Side-chain substitutions in a nanobody modelled against mL49

The binder covers a largely helical surface of the large ribosomal subunit protein mL49 from Tuber, where nonpolar side chains lie among acidic and basic residues and neighbouring loops form the rim. All structures here are computed, and every statement about binding rests on calculation rather than experiment.

Target sequence: MLPTTNCYIVQRKIEPLPYFVHRTENNNFPVYQEYKAGGNKLQTRIRRVEGNLQFLRDQIESALRMEKGQVKISSLAGHVIVKGRRRDEIVRFLSDLGF

Starting nanobody, the first working design: QVQLQESGGGLVQAGGSLRLSCAASGTNLLLYNLGWYRQAPGKEREFVATITFVGRTEYADSVKGRFTISRDNAKNTVYLQMNSLKPEDTAVYYCAVEDILRPGEKYWGQGTQVTVSS

A model of the two together, with the target as the first chain:
Amino acid sequence: MLPTTNCYIVQRKIEPLPYFVHRTENNNFPVYQEYKAGGNKLQTRIRRVEGNLQFLRDQIESALRMEKGQVKISSLAGHVIVKGRRRDEIVRFLSDLGF
Amino acid sequence: QVQLQESGGGLVQAGGSLRLSCAASGTNLLLYNLGWYRQAPGKEREFVATITFVGRTEYADSVKGRFTISRDNAKNTVYLQMNSLKPEDTAVYYCAVEDILRPGEKYWGQGTQVTVSS
């Protein structure tokens, strides 16, 4: 019996996204938990992002239900910076998108 | 195209319980944040509860401890268990789903009436 359509839909890479997140040489997502200077600003950094960082920022704000301004971009570095301890959620987000 | 159908509304006495369901067709909900909103006559639509694609829940203060949102991805359905209902909970309840791949794209059901009599 062939699997249902829902199984294939869940597992496929169907969205042409205007950005790409490159895994590390050890095949890990480049997502790091950090403290900013002063110790009170916990944040999560996504590195190795090519393309439209604003699109990724907007997706993360929506997917994690974050307030505007809680996800920032470092365009020169190719990074997206997310307020708080969000590594596990961001890794799940990237994994579900097929990166 | 996503189509949503709410069910489970009705008339209930204060202190009673109802369970709302919202079933989706046209896509599966696995990569969606799901939510319930409500709108009483003459008022703006207000947030009630949400459950994200990873299962994290949030509730409006007015329903915390009384309402529970859940999702069943296999049945392509989101639920709202409403306990200890009050007349102030009377409203049309809408499910809403948001595609995590396309920020800002939110789809709404047609709503189901919940009426809580005193």

Residues are numbered sequentially along each chain, without an antibody numbering scheme. All substitutions are in the nanobody's binding loops, CDR1 to CDR3, and each mutant is compared with the working design, the best so far.

1. The CDR2 substitution p.Glu58Trp is expected to give a weaker binder. Glu58 forms a salt bridge with target Arg65, which a bulky, neutral indole cannot reproduce. Losing that pairing may be the cause, although the mutant cannot be placed reliably on the target.

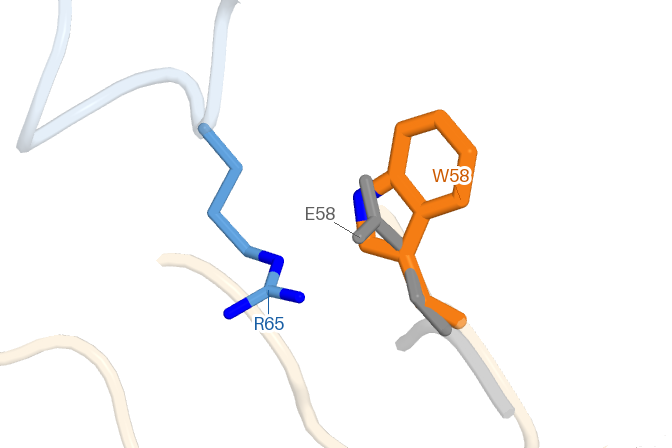
The p.Glu58Trp site near target Arg65, with the old side chain in gray, the new one in orange and target residues in blue. Throughout, dashed lines are the polar contacts of just the one model drawn; only those that persist from model to model count as bonds in the text.

2. With p.Leu31Phe in CDR1, predicted affinity is lower. Leu31 rests against target Asp96, and a larger, rigid ring may fit there less well. The mutant's position is too uncertain to confirm this, and the starting sequence stays in place.

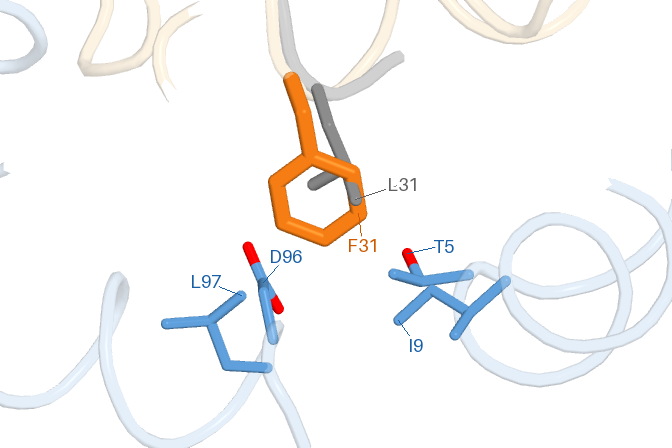
The p.Leu31Phe site with target Thr5, Ile9, Asp96 and Leu97.

3. The CDR3 mutant p.Ile100Leu is expected to be a much stronger binder and becomes the working design. Both isomers lie against target Ala63 and Phe93, but the backbone hydrogen bond to target Gln59 passes from binder Leu101 to Leu100. Moving the side-chain branch away from the backbone may let the loop settle more comfortably on this nonpolar patch.

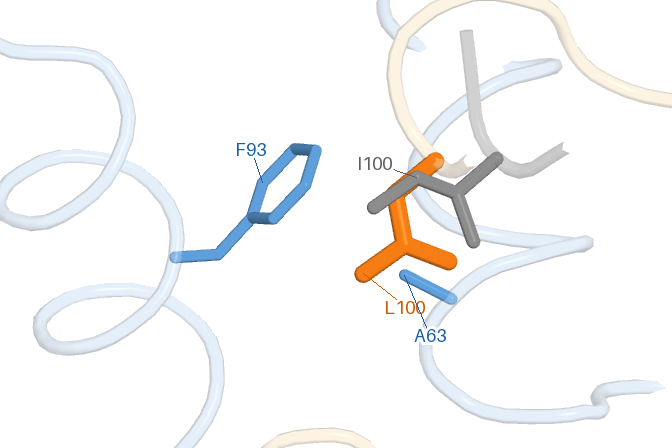
The p.Ile100Leu site with target Ala63 and Phe93.

4. Predicted affinity is much higher with p.Leu101Val, also in CDR3, and the substitution is carried forward. Position 101 gives up its contact with target Leu97 and recovers the backbone bond to Gln59 from binder Leu100. Binder Leu31 now reaches target Leu97, and Arg102 packs against target Glu15, while binder Glu98 and Leu100 lose contacts with target Ser62 and Phe93, respectively. The shorter valine may allow a better overall fit, though these mixed changes do not readily explain so large a gain.

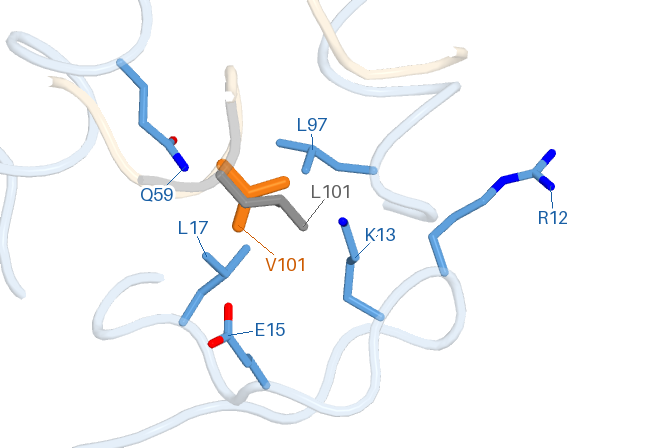
The p.Leu101Val site with target Arg12, Lys13, Glu15, Leu17, Gln59 and Leu97.

5. In CDR3, p.Arg102Ser is expected to hurt binding considerably. Arginine both lies against target Glu15 and pairs with its charge, whereas the short, neutral serine holds no lasting contact. The nanobody shifts, and its Leu31 leaves target Leu97. A new salt bridge from binder Asp99 to target Arg12 does not compensate, suggesting that Arg102 anchors this edge.

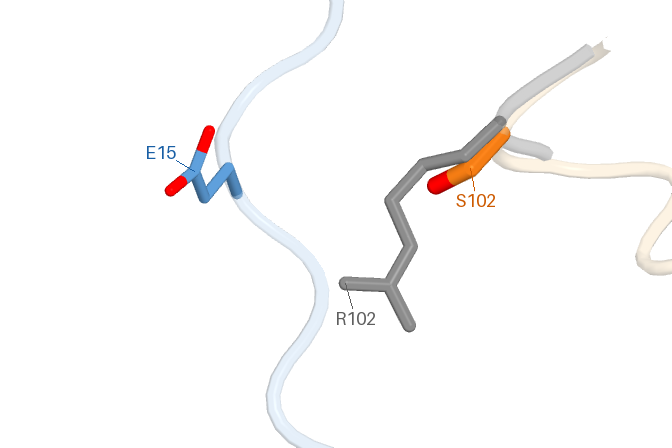
The p.Arg102Ser site with target Glu15.

6. A much weaker binder is expected from p.Leu31Asp in CDR1. Leucine's packing against target Asp96 and Leu97 gives way to a salt bridge with Arg92, but the new carboxylate also sits near that of Asp96. Binder Asn33 and Phe53 lose hydrogen bonds as well. Repulsion and lost packing probably outweigh the new pairing; with the phenylalanine result, this points to a medium-sized aliphatic side chain here.

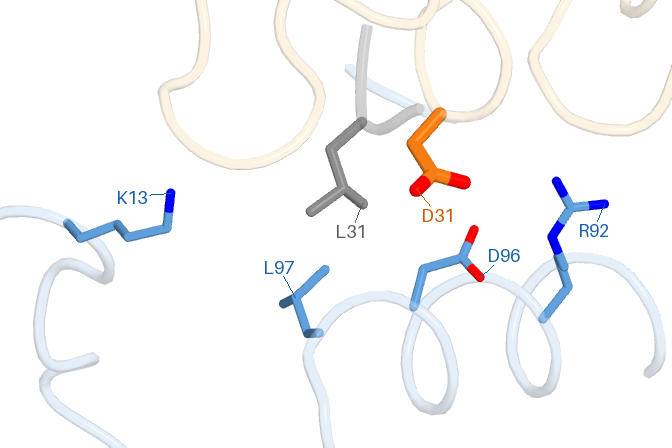
The p.Leu31Asp site with target Lys13, Arg92, Asp96 and Leu97.

7. For p.Arg56Met in CDR2, predicted affinity is lower. Arg56 forms a hydrogen bond to the backbone of target Leu64 and a salt bridge with Glu89, while methionine only grazes Glu89. These polar contacts appear to be worth more than relief from the nearby positive charge of target Arg86.

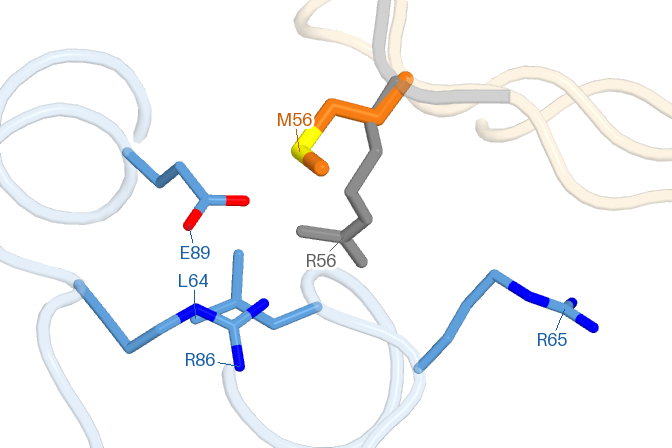
The p.Arg56Met site with target Leu64, Arg65, Arg86 and Glu89.

8. The CDR2 mutant p.Phe53Glu has a much lower predicted affinity. Phenylalanine spreads across target Ala63, Leu64, Arg92 and Phe93. Glutamate keeps the backbone hydrogen bond to Arg92 and touches Phe93 and Asp96, but loses the other packing. It probably suffers both from bringing a negative charge next to Asp96 and from covering this partly nonpolar surface poorly.

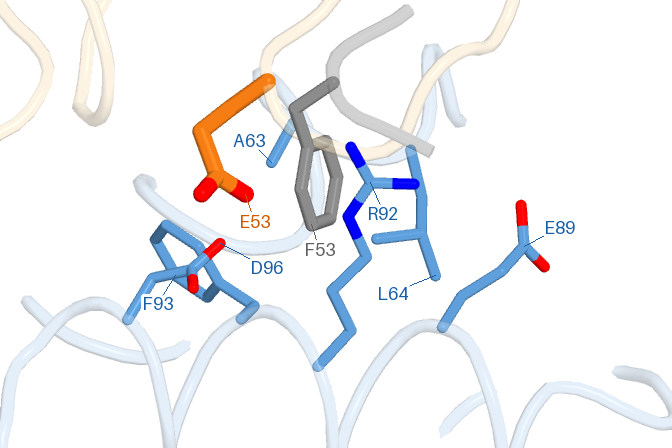
The p.Phe53Glu site with target Ala63, Leu64, Glu89, Arg92, Phe93 and Asp96.

9. Introducing p.Pro103Arg into CDR3 is expected to weaken binding greatly. Proline sits against target Phe55, Asp58 and Gln59 and restricts the loop's backbone. A long, flexible arginine may sacrifice both fit and rigidity, but no dependable bound arrangement emerges to show this.

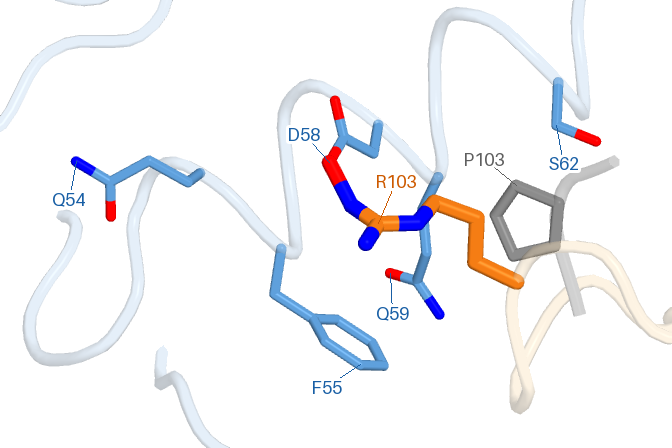
The p.Pro103Arg site with target Gln54, Phe55, Asp58, Gln59 and Ser62.

10. In CDR2, p.Phe53Leu is expected to make a much weaker binder. Leucine remains hydrophobic but lacks the flat ring that lies against target Arg92 and Phe93. The mutant's placement is unreliable, so it suggests only tentatively that shape matters here beyond hydrophobicity.

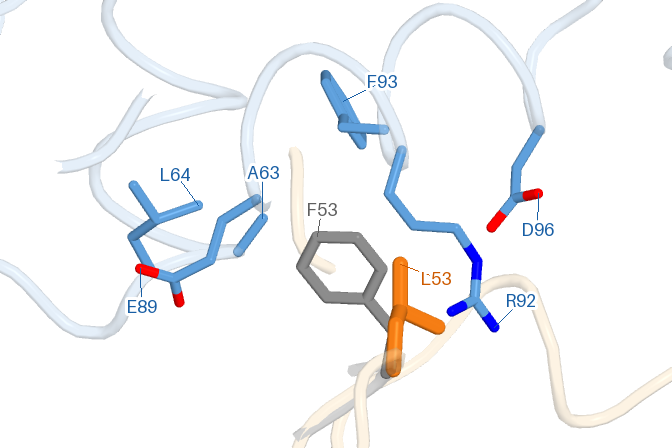
The p.Phe53Leu mutant laid onto the earlier design's pose, with target Ala63, Leu64, Glu89, Arg92, Phe93 and Asp96.

11. Predicted affinity is far lower for p.Asn33Trp in CDR1. The small amide of Asn33 hydrogen-bonds to the backbone of target Ser62 and Ala63, a close approach that may leave no room for an indole. How the mutant would sit on the target is unresolved.

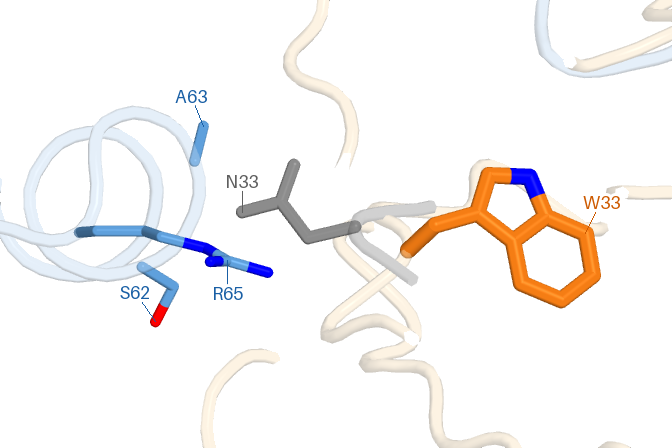
The p.Asn33Trp site with target Ser62, Ala63 and Arg65.

12. The CDR1 substitution p.Leu30Phe is expected to hurt substantially. Leu30 only brushes target Asp96, whereas phenylalanine packs against it, and binder Glu98 and Asp99 gain salt bridges with target Arg65 and Arg12, respectively. However, binder Leu31 loses target Leu97. The ring may displace its neighbour, but the contacts alone do not account for the size of the loss.

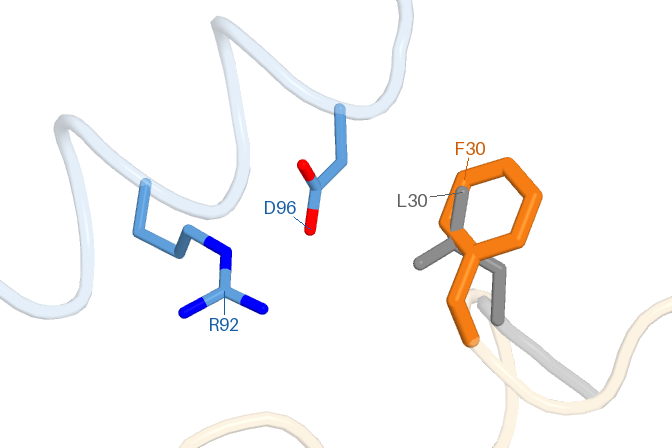
The p.Leu30Phe site with target Arg92 and Asp96.

13. With p.Asn33Arg in CDR1, a far weaker binder is expected. Arginine can donate hydrogen bonds, but it is much longer than the asparagine that meets the backbone of target Ser62 and Ala63. As with tryptophan, the complex is not modelled with confidence; both results are consistent with limited space here.

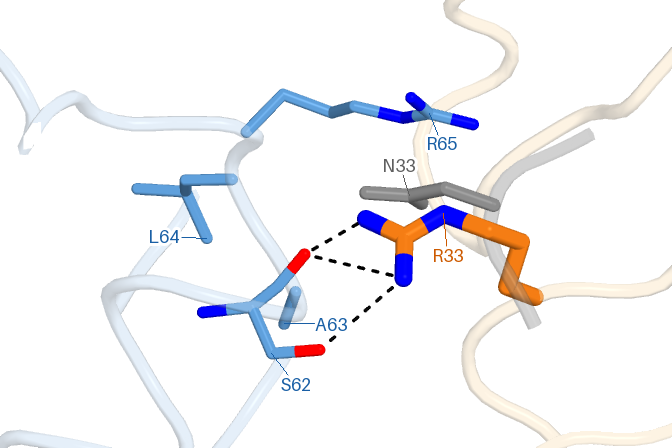
The p.Asn33Arg site with target Ser62, Ala63, Leu64 and Arg65.

14. The CDR2 substitution p.Thr52Leu is expected to help and joins the working design. Both residues contact target Arg65, whose aliphatic stretch may be better covered by leucine. Binder Tyr32 gains packing and Asp99 a salt bridge with target Arg12. Meanwhile, binder Phe53 trades target Ala63 and Leu64 for Asp96, and binder Asn33 loses its bond to Ala63, so the benefit may be spread across the interface.

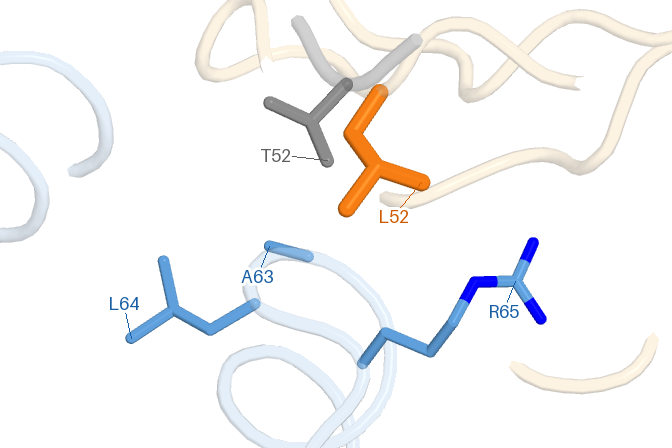
The p.Thr52Leu site with target Ala63, Leu64 and Arg65.

15. Predicted affinity is essentially unchanged by p.Phe53His in CDR2, and phenylalanine is retained. Histidine preserves the packing against target Arg92, Phe93 and Asp96 and the backbone bond to Arg92, adding a hydrogen bond to Asp96 for no clear gain. Set beside the earlier glutamate and leucine mutants, this suggests that a flat aromatic ring is the important feature.

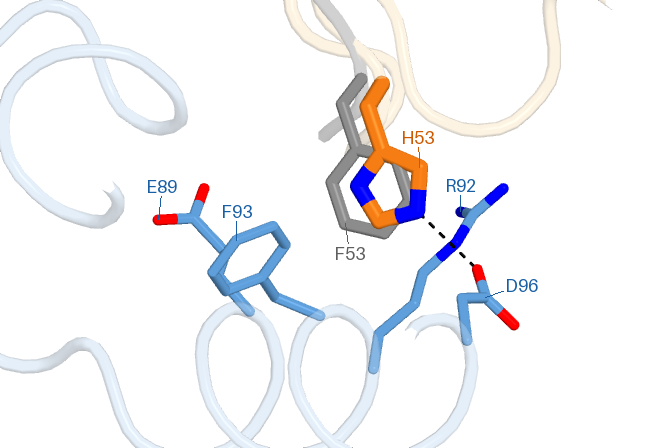
The p.Phe53His site with target Glu89, Arg92, Phe93 and Asp96.

16. The CDR3 mutant p.Val101Gln is expected to be a much weaker binder. In the current working design, valine nestles against target Arg12 and Ile14 while its backbone bonds to Gln59. Glutamine keeps Arg12 and bonds to the backbone of Glu15, but loses Ile14 and Gln59. Binder Leu30 and Leu31 also leave target Asp96, and Leu31 leaves Phe93, so the longer, polar side chain may unsettle CDR1 too.

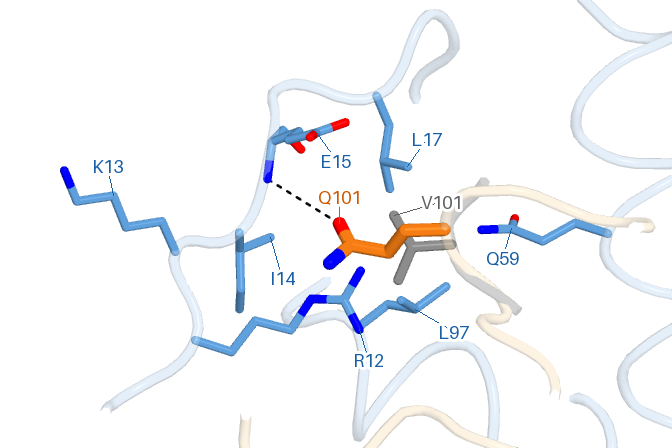
The p.Val101Gln site with target Arg12, Lys13, Ile14, Glu15, Leu17, Gln59 and Leu97.

17. With p.Tyr32Asp in CDR1, predicted affinity is lower. Tyrosine's packing against target Arg12 becomes a salt bridge, and the nanobody moves, bringing its Val2 and Tyr107 against that arginine. Binder Arg102 loses its salt bridge with target Glu15, and Phe53 leaves target Asp96. The new charge pair seems to come at the expense of more useful contacts.

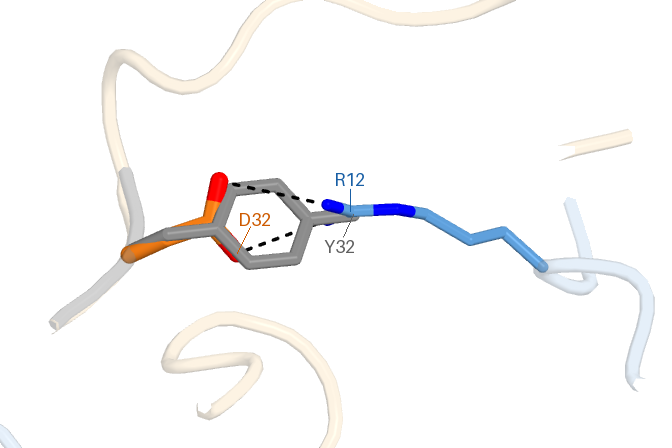
The p.Tyr32Asp site with target Arg12, showing the old binder laid onto the new pose.

18. In CDR3, p.Val101Lys is expected to hurt binding. Lysine gives up valine's packing against target Arg12 and Ile14 and only skims Leu17, Phe55, Gln59 and Leu97. The backbone bond to Gln59 passes to binder Leu100, and binder Tyr32 and Asp99 lose target Arg12. As leucine and glutamine also fare worse than valine, the site appears to prefer a compact side chain.

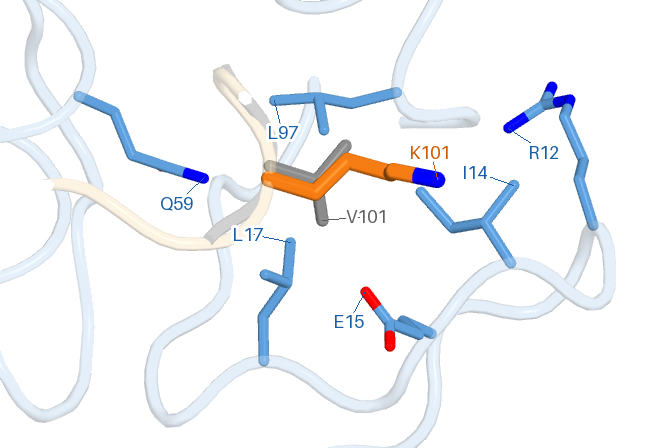
The p.Val101Lys site with target Arg12, Ile14, Glu15, Leu17, Gln59 and Leu97.

The best design overall carries p.Thr52Leu, p.Ile100Leu and p.Leu101Val. Its interface is modelled with confidence, and it is expected to be a much stronger binder than the starting nanobody.

Final sequence: QVQLQESGGGLVQAGGSLRLSCAASGTNLLLYNLGWYRQAPGKEREFVATILFVGRTEYADSVKGRFTISRDNAKNTVYLQMNSLKPEDTAVYYCAVEDLVRPGEKYWGQGTQVTVSS

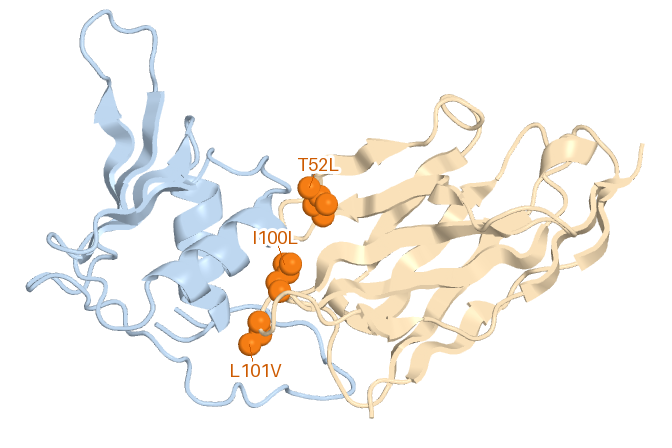
The whole final complex, with the target in pale blue, the binder in pale orange and side chains that differ from the start as orange spheres.

The predictions favor closely fitting side chains on the target's helices. These are leucine at binder position 100 against target Ala63 and Phe93, leucine at 31 against Phe93, Asp96 and Leu97, phenylalanine or histidine at 53 against Arg92, Phe93 and Asp96, and proline at 103 against Phe55, Asp58 and Gln59. Toward the target's loops, they favor valine at binder position 101 beside Arg12 and Ile14, tyrosine at 32 on Arg12 and leucine at 52 on Arg65.

The favored polar contacts join binder Arg102 to target Glu15, binder Arg56 to target Glu89 and the Leu64 backbone, binder Glu58 to target Arg65, and binder Asn33 to the backbone of target Ser62. The predictions argue against removing these contacts, placing acidic residues near target Asp96, or enlarging the side chains at binder positions 30, 31, 33, 101 and 103, although several of these mutants have uncertain structures. They also discourage adding a salt bridge at the cost of existing packing.